# Nanobody swaps against a helix-turn-helix transcriptional regulator

The starting design is a 114-residue nanobody (VHH) that sits against a helix-turn-helix transcriptional regulator, mainly through CDR2 and CDR3. The structures are computer models, so every effect on binding is a prediction, not a measurement.

Target: MVFDLMELKLQRVKNGYTQKDMGKLLEISPSTYNKKENGETKISIEEFANIIDIFGLKDANIFFKQSVDKKQQKKGEI

Starting nanobody: QVQLQESGGGLVQAGGSLRLSCAASGSSSVPDRMGWYRQAPGKQREFVAISYRRRAIYAGSVKGRFTISRDNAKNTVYLQMNSLEPEDTAVYYCNVKLGYYVYWGQGTQVTVSA

The predicted pose of the binder on its target:
């Protein structure tokens, strides 16, 4: 199970927040936030808890999704 | 059990001001994260302003005109809306996160006439 950085970006964009906005709320620079969202630096446990709060989410489950789409796409008929 | 009560909406002429209030009952503390969203007819709900701890962010379309603030003694969050424009017409919703719970208000109508 791996933290989904694409889901982090998707949630930010869906909410209409810029990376500058996220930096402001997390009290880090826009550049520092950009590096975390791109996987260049790590997100701390405390930063992650704050991110869940900032998005107004109940929990972190959406960031740890597992895909099953491969099994569905193999379904075919001869 | 937290309940949100929104007030302060109404009809106003362009250039006017309104102050929205969202009172949280059932809790002795103001949530760390509070926000205002709006939804115009036929459009998706969009973020307007978010207050998180000591910081706030605003949608680009309202930056410089709207201010989110808090009154912890009243468990209330406010949205001061100045220089209102017809495109600000929408139902405005309060949203809060308190621990593991997310609450939405029922909405208050804001109508800005030309």
């Amino acid at each position: 199970m791996v933290f989904d950085l694409m889901e982090l970006k998707l949630q930010r964009v869906k909410n209409g927040y810029t990376q500058k906005d996220m930096g402001k709320l997390l009290e880090i620079s826009p550049s520092t936030y950009n590096k975390k969202e791109n996987g260049e630096t790590k997100i701390s446990i405390e930063e992650f808890a704050n991110i869940i709060d900032i998005f107004g989410l109940k929990d972190a489950n959406i960031f740890f999704k597992q895909s099953v789409d491969k099994k569905q796409q193999k379904k075919g008929e001869i | 059990q937290v309940q949100l009560q929104e007030s302060g909406g109404g009809l106003v002429q362009a250039g006017g001001s309104l102050r929205l209030s969202c009172a949280a009952s059932g809790s002795s503390s103001v949530p760390d994260r509070m926000g205002w969203y709006r939804q115009a007819p036929g459009k998706q709900r969009e973020f307007v302003a978010i207050s998180y701890r000591r910081r706030a962010i605003y949608a680009g379309s309202v930056k410089g005109r709207f201010t989110i603030s808090r009154d912890n003694a009243k468990n209330t969050v406010y949205l001061q809306m100045n220089s209102l424009e017809p495109e600000d017409t929408a139902v405005y919703y309060c949203n809060v996160k308190l621990g593991y719970y997310v609450y939405w208000g029922q909405g208050t109508q804001v109508t800005v006439s030309a």

Numbering is sequential along each chain. The nanobody's CDR2 lies across the target's helices, with Tyr52, Arg55 and Ile57 all touching target Leu25. Nanobody Phe47 and Ile50 rest on the target loop at Tyr17. Arg33 in CDR1 hydrogen-bonds to the target backbone at Asp53 and Ile54, while Lys97 in CDR3 forms a salt bridge with that aspartate.

Each mutant is built on and compared with the reference, the best design so far. Swapped residues always belong to the nanobody.

## 1. p.Ile50Met and p.Arg55Glu

This mutant is predicted to bind more weakly, in a different pose. In CDR2, Ile50 leaves target Tyr17, and the methionine lands on target Met6 and Leu10. Arg55 has a salt bridge with target Glu27, whereas Glu55 only grazes target Lys14. An acid facing Glu27 plausibly repels it, although either swap could move the nanobody.

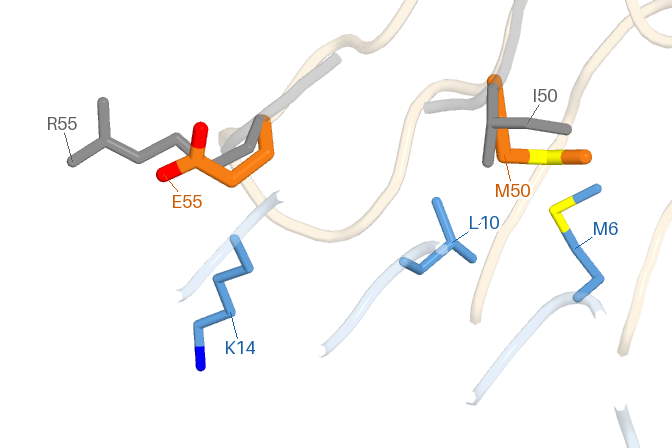
Swaps p.Arg55Glu and p.Ile50Met near target Met6, Leu10 and Lys14, with the old binder laid onto the new pose (old side chains gray, new orange, target blue). In every panel, a dashed line is a polar contact in that particular model; the discussion ignores those that don't recur across predictions.

## 2. p.Ile57Gln and p.Tyr100Leu

Predicted binding is much weaker, and no reliable pose emerges. Ile57 in CDR2 normally lies against target Tyr17, Asp21, Lys24 and Leu25, while Tyr100 in CDR3 just brushes target Lys58. A polar glutamine may suit that partly greasy patch poorly, but its effect is not isolated.

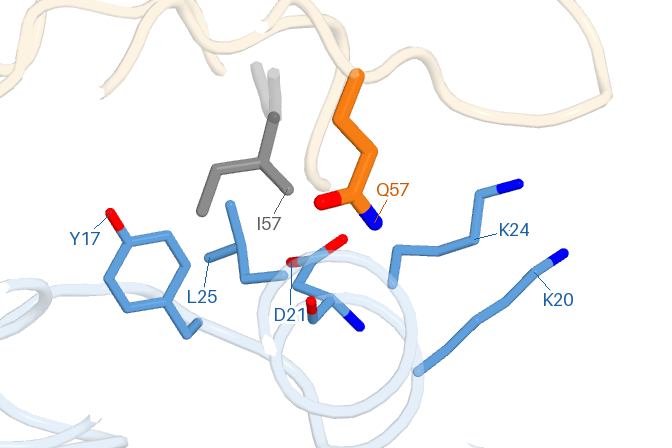
The p.Ile57Gln swap with target Tyr17, Lys20, Asp21, Lys24 and Leu25.

## 3. p.Ile50Arg and p.Lys97Arg

The pair is predicted to bind far more weakly, without a dependable pose. Arg50 puts a charge where isoleucine meets the ring of target Tyr17. Arg97 keeps its charge but is bulkier than the lysine fitted among target Ile52, Asp53, Gly56 and Leu57. Either could disturb the fit.

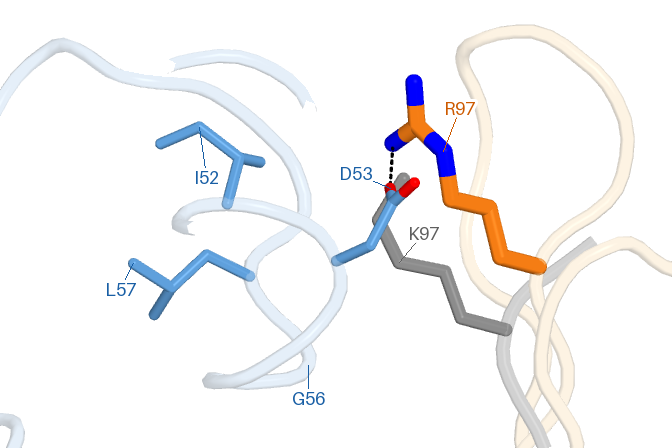
The p.Lys97Arg swap with target Ile52, Asp53, Gly56 and Leu57.

## 4. p.Tyr52Leu and p.Tyr100Gln

Much weaker binding is predicted, and the placement is uncertain. Tyr52 contacts target Leu25 and Ile54 and hydrogen-bonds to target Asn50 and Asp53. Leucine is shorter and has no polar tip, which probably matters more than the change at the peripheral Tyr100.

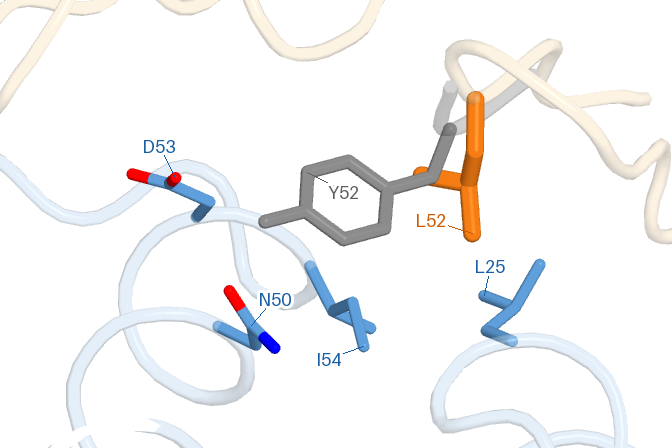
The p.Tyr52Leu swap laid onto the earlier pose, with target Leu25, Asn50, Asp53 and Ile54.

## 5. p.Arg55His and p.Tyr100Phe

This mutant is predicted to bind more tightly and becomes the reference. His55 trades the salt bridge with target Glu27 for a hydrogen bond, keeps target Leu25 and adds target Lys24, which nanobody Ile57 releases. Phe100, like the tyrosine, only skims target Lys58. The compact, polar histidine ring may fit this helix end better, though the two swaps share the result.

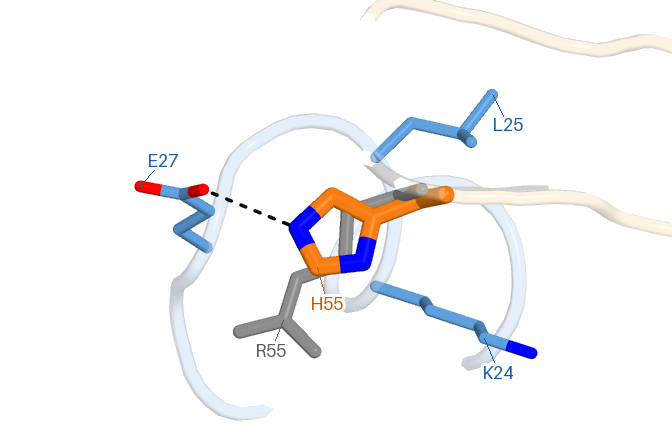
The p.Arg55His swap with target Lys24, Leu25 and Glu27.

## 6. p.Ile50Leu and p.Val102Leu

Predicted binding is much tighter, and both swaps carry forward into the new reference. Leu50 stays on target Tyr17. In CDR3, Val102 lies against target Leu57 and Lys58, whereas the longer Leu102 rests on target Gly56, where the absence of a side chain may allow a close approach. Nanobody Phe47 loses target Gly16, and Lys97 loses target Ile52. The contacts alone do not explain so large a gain.

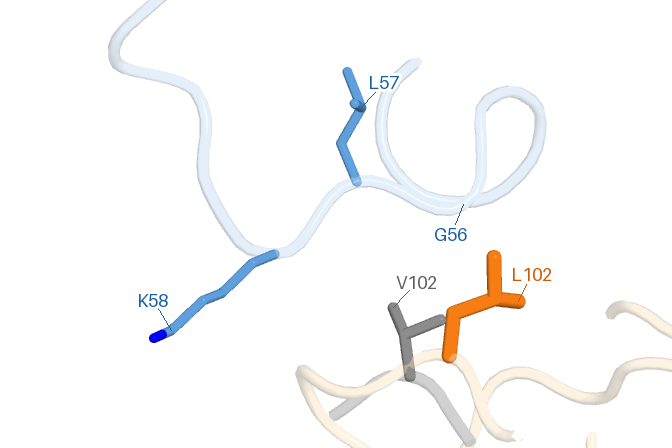
The p.Val102Leu swap with target Gly56, Leu57 and Lys58.

## 7. p.Arg54Gly and p.Lys97Arg

These swaps are predicted to weaken binding greatly. In the current reference, Arg54 of CDR2 forms a salt bridge with target Glu27, and glycine makes no lasting contact. Arg97 retains the salt bridge to target Asp53 and a hydrogen bond to the target's Leu57 backbone, but loses lysine's snug fit against Asp53 and Gly56. Both losses may contribute.

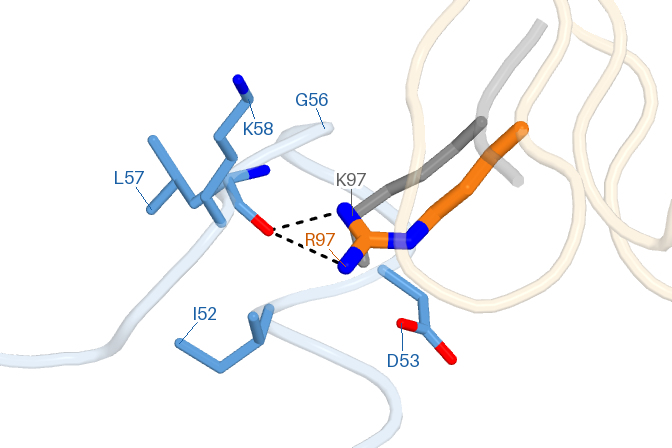
The p.Lys97Arg swap with target Ile52, Asp53, Gly56, Leu57 and Lys58.

## 8. p.Arg33Ser and p.Lys97His

The mutant is predicted to bind far more weakly and finds no convincing pose. Arg33 and Lys97 both reach the target's Asp53 to Leu57 stretch, where a helix ends. Such ends expose backbone carbonyls that welcome positive groups. Serine and the mostly neutral histidine probably lack the necessary reach and charge.

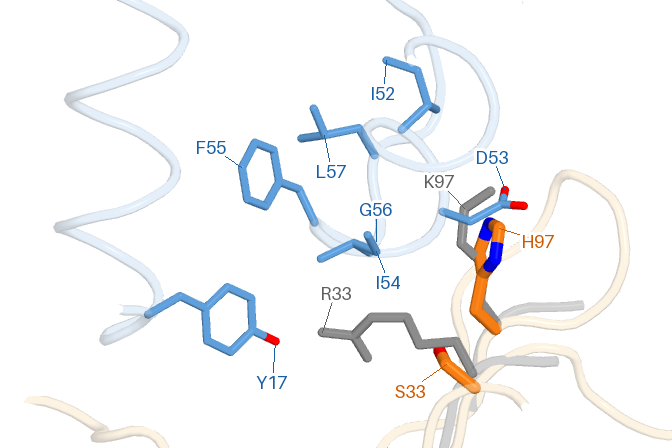
Swaps p.Lys97His and p.Arg33Ser with target Tyr17 and Ile52 through Leu57.

## 9. p.Tyr52Lys and p.Leu102Tyr

Binding is expected to be much weaker, with no trustworthy pose. Lysine replaces the broad ring on target Leu25 and Ile54 with a flexible, charged chain. Tyr102 may also be too bulky for leucine's place on target Gly56.

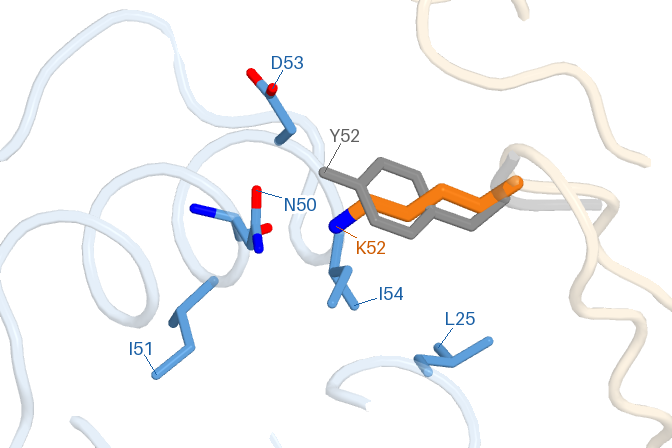
The p.Tyr52Lys swap laid onto the earlier pose, with target Leu25, Asn50, Ile51, Asp53 and Ile54.

## 10. p.Tyr52Trp and p.Tyr101Glu

Predicted binding is about the same, so the reference stays. Trp52 still covers target Leu25, Asn50 and Ile54, but gives up the Asn50 hydrogen bond and the Asp53 contact. In CDR3, Glu101 turns a faint touch on target Lys58 into a salt bridge. Nanobody His55 slips off target Lys24, and Lys97 no longer presses against target Asp53. Gains and losses may cancel.

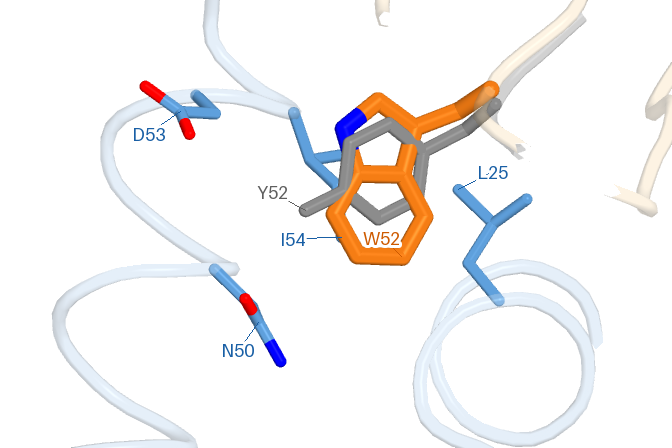
The p.Tyr52Trp swap with target Leu25, Asn50, Asp53 and Ile54.

## 11. p.Arg54Lys and p.His55Leu

This pair is predicted to bind much more weakly, in another pose. Both original residues engage target Glu27. Lys54 keeps the charge but finds no stable partner, and Leu55, whose side chain cannot hydrogen-bond, ends up on target Val13 and Lys14. Positive charge at position 54 seems insufficient by itself to hold the loop.

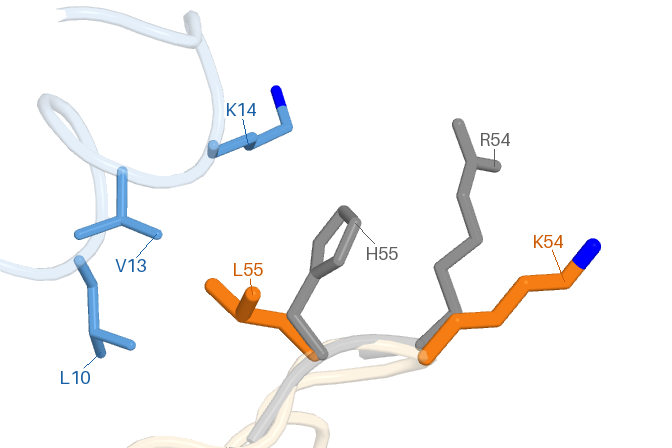
Swaps p.His55Leu and p.Arg54Lys near target Leu10, Val13 and Lys14, with the old binder laid onto the new pose.

## 12. p.Tyr52Thr and p.Phe100Gln

The prediction is far weaker binding and an unresolved pose. Threonine has a hydroxyl, but is probably too short to span target Leu25, Ile54 and Asn50 as tyrosine does. Phe100 only brushes target Leu57 and Lys58, so its replacement removes little direct contact.

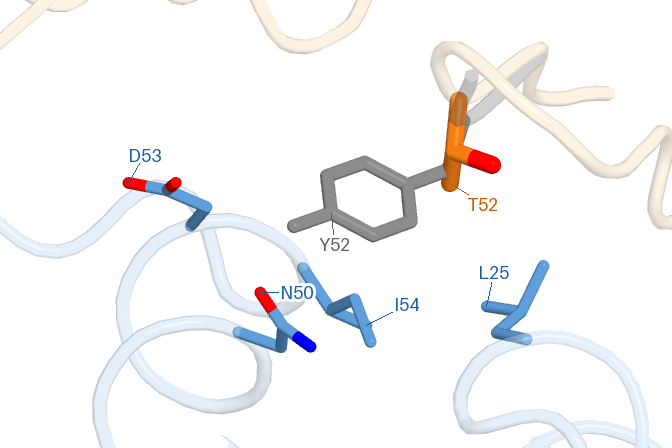
The p.Tyr52Thr swap laid onto the earlier pose, with target Leu25, Asn50, Asp53 and Ile54.

## 13. p.Tyr52Phe and p.Arg54Asn

Predicted binding weakens sharply, and the nanobody docks differently. Phe52 lacks the hydroxyl that bonds to target Asn50 and now lies on target Leu10. Asn54 loses the salt bridge to target Glu27 and gains no steady contact. With two polar links removed together, this does not show whether phenylalanine alone would be tolerated.

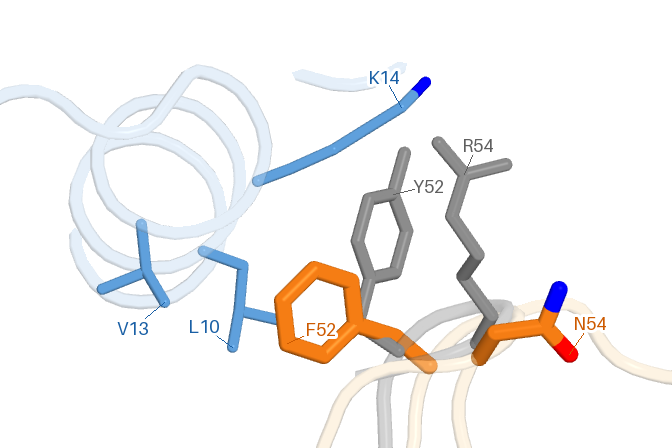
Swaps p.Tyr52Phe and p.Arg54Asn near target Leu10, Val13 and Lys14, with the old binder laid onto the new pose.

## 14. p.Tyr52Thr and p.Leu102Val

The mutant is predicted to bind much more weakly and has no settled pose. Val102 shortens the side chain on target Gly56, but earlier references dock with valine there. That points to the missing ring over target Leu25 and Ile54 as the likelier problem, consistent with mutant 12.

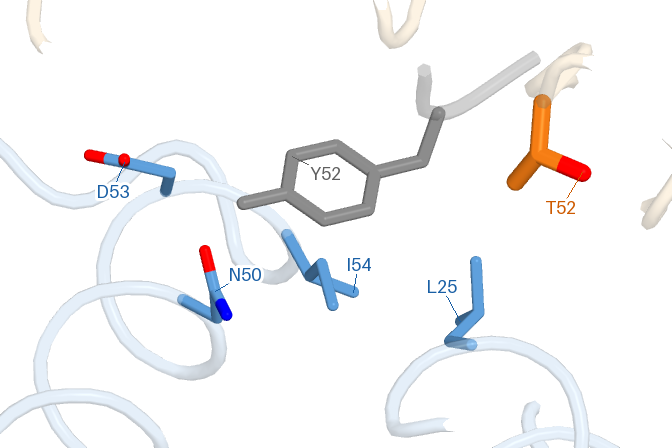
The p.Tyr52Thr swap with target Leu25, Asn50, Asp53 and Ile54.

## 15. p.Ala56Trp and p.Phe100Glu

Weaker binding is predicted. In CDR2, position 56 hydrogen-bonds to target Lys24 through its backbone both before and after, so the large ring adds no contact. Glu100 lies closer against target Lys58 than phenylalanine does, but forms no salt bridge. These contacts do not account for the decline.

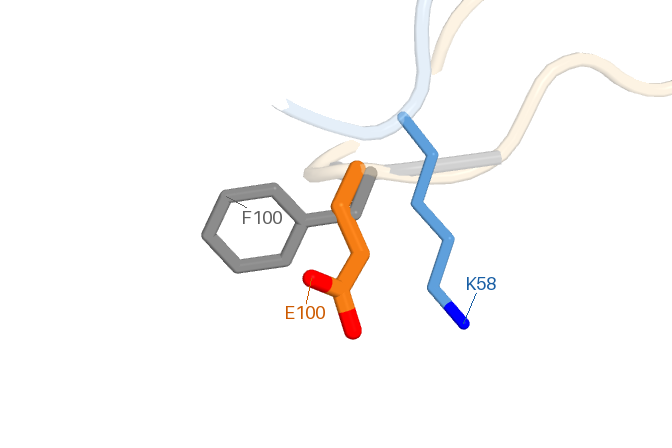
The p.Phe100Glu swap with target Lys58.

## 16. p.Arg53Gln and p.Tyr101Ser

This mutant is predicted to bind far more weakly, and its pose shifts. Arg53 in CDR2 hydrogen-bonds to target Asn50, which the shorter glutamine hardly reaches. Ser101 drops the light contact with target Lys58, and nanobody His55 loses target Lys24. Arginine's reach may help keep CDR2 in register.

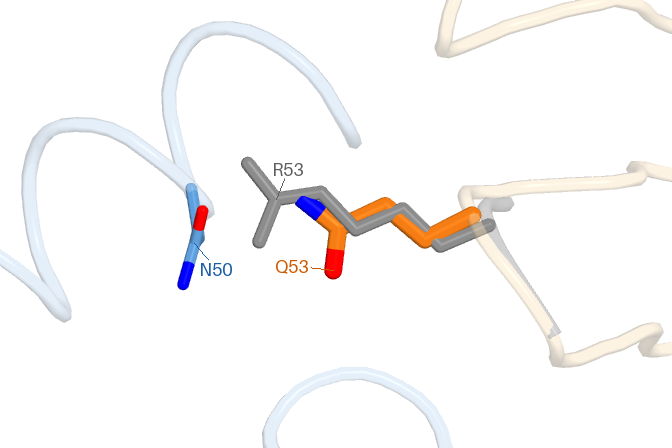
The p.Arg53Gln swap with target Asn50.

## 17. p.Arg53Trp and p.Phe100Asp

Much weaker binding is predicted, in a different pose. Trp53 loses the hydrogen bond to target Asn50 and has no persistent partner. Asp100 leaves target Leu57 and Lys58 and makes a backbone-to-backbone hydrogen bond with target Gln66. As in mutant 16, the lost Asn50 link is a plausible but unisolated cause.

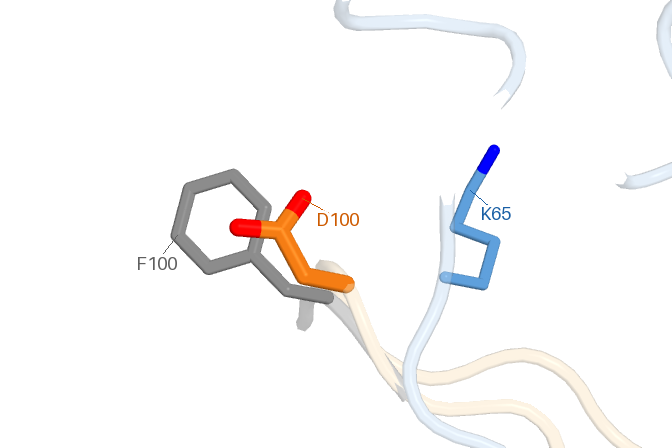
The p.Phe100Asp swap near target Lys65, with the old binder laid onto the new pose.

## The best design

Final nanobody: QVQLQESGGGLVQAGGSLRLSCAASGSSSVPDRMGWYRQAPGKQREFVALSYRRHAIYAGSVKGRFTISRDNAKNTVYLQMNSLEPEDTAVYYCNVKLGFYLYWGQGTQVTVSA

Mutant 6 is the best overall, carrying p.Ile50Leu, p.Arg55His, p.Tyr100Phe and p.Val102Leu. It is predicted to bind much more tightly than the starting design, with a confidently modeled interface.

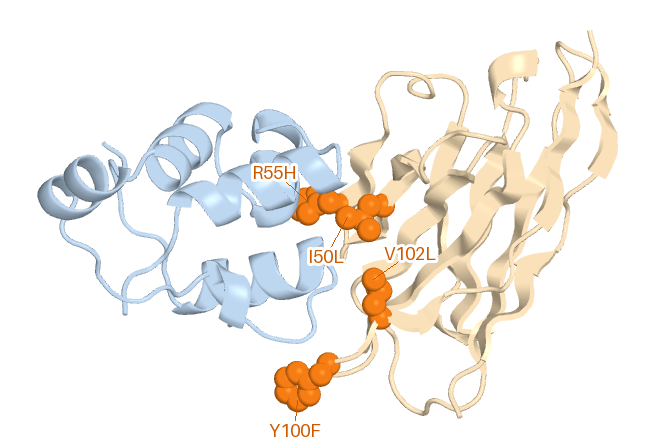
The final complex, with the target pale blue, the nanobody pale orange and side chains that differ from the start as orange spheres.

## What this target wants from a binder

Because the swaps come in pairs, single-position preferences are inferences. The predictions favor a large aromatic at nanobody position 52, over target Leu25 and Ile54: tyrosine, or perhaps tryptophan. Around it they favor Arg53 reaching target Asn50, and Arg54 with His55 engaging target Glu27. Aliphatic Leu50 and Ile57 suit target Tyr17, and alanine suffices at 56, where the backbone makes the bond.

At the target's Asp53 to Leu57 stretch, the predictions favor the long, positive Arg33 and Lys97, with Leu102 against target Gly56. Nanobody Asp32 remains near the like-charged target Asp53, a possible liability that is untested. Positions 100 and 101 are peripheral, although every mutant lacking an aromatic at 100 is predicted to bind more weakly.

The models argue against non-aromatic residues at 52, an acid at 55, and charged or polar replacements at 50 and 57. They also discourage replacing Arg53, Arg54 or Lys97, even where the new residue keeps the charge.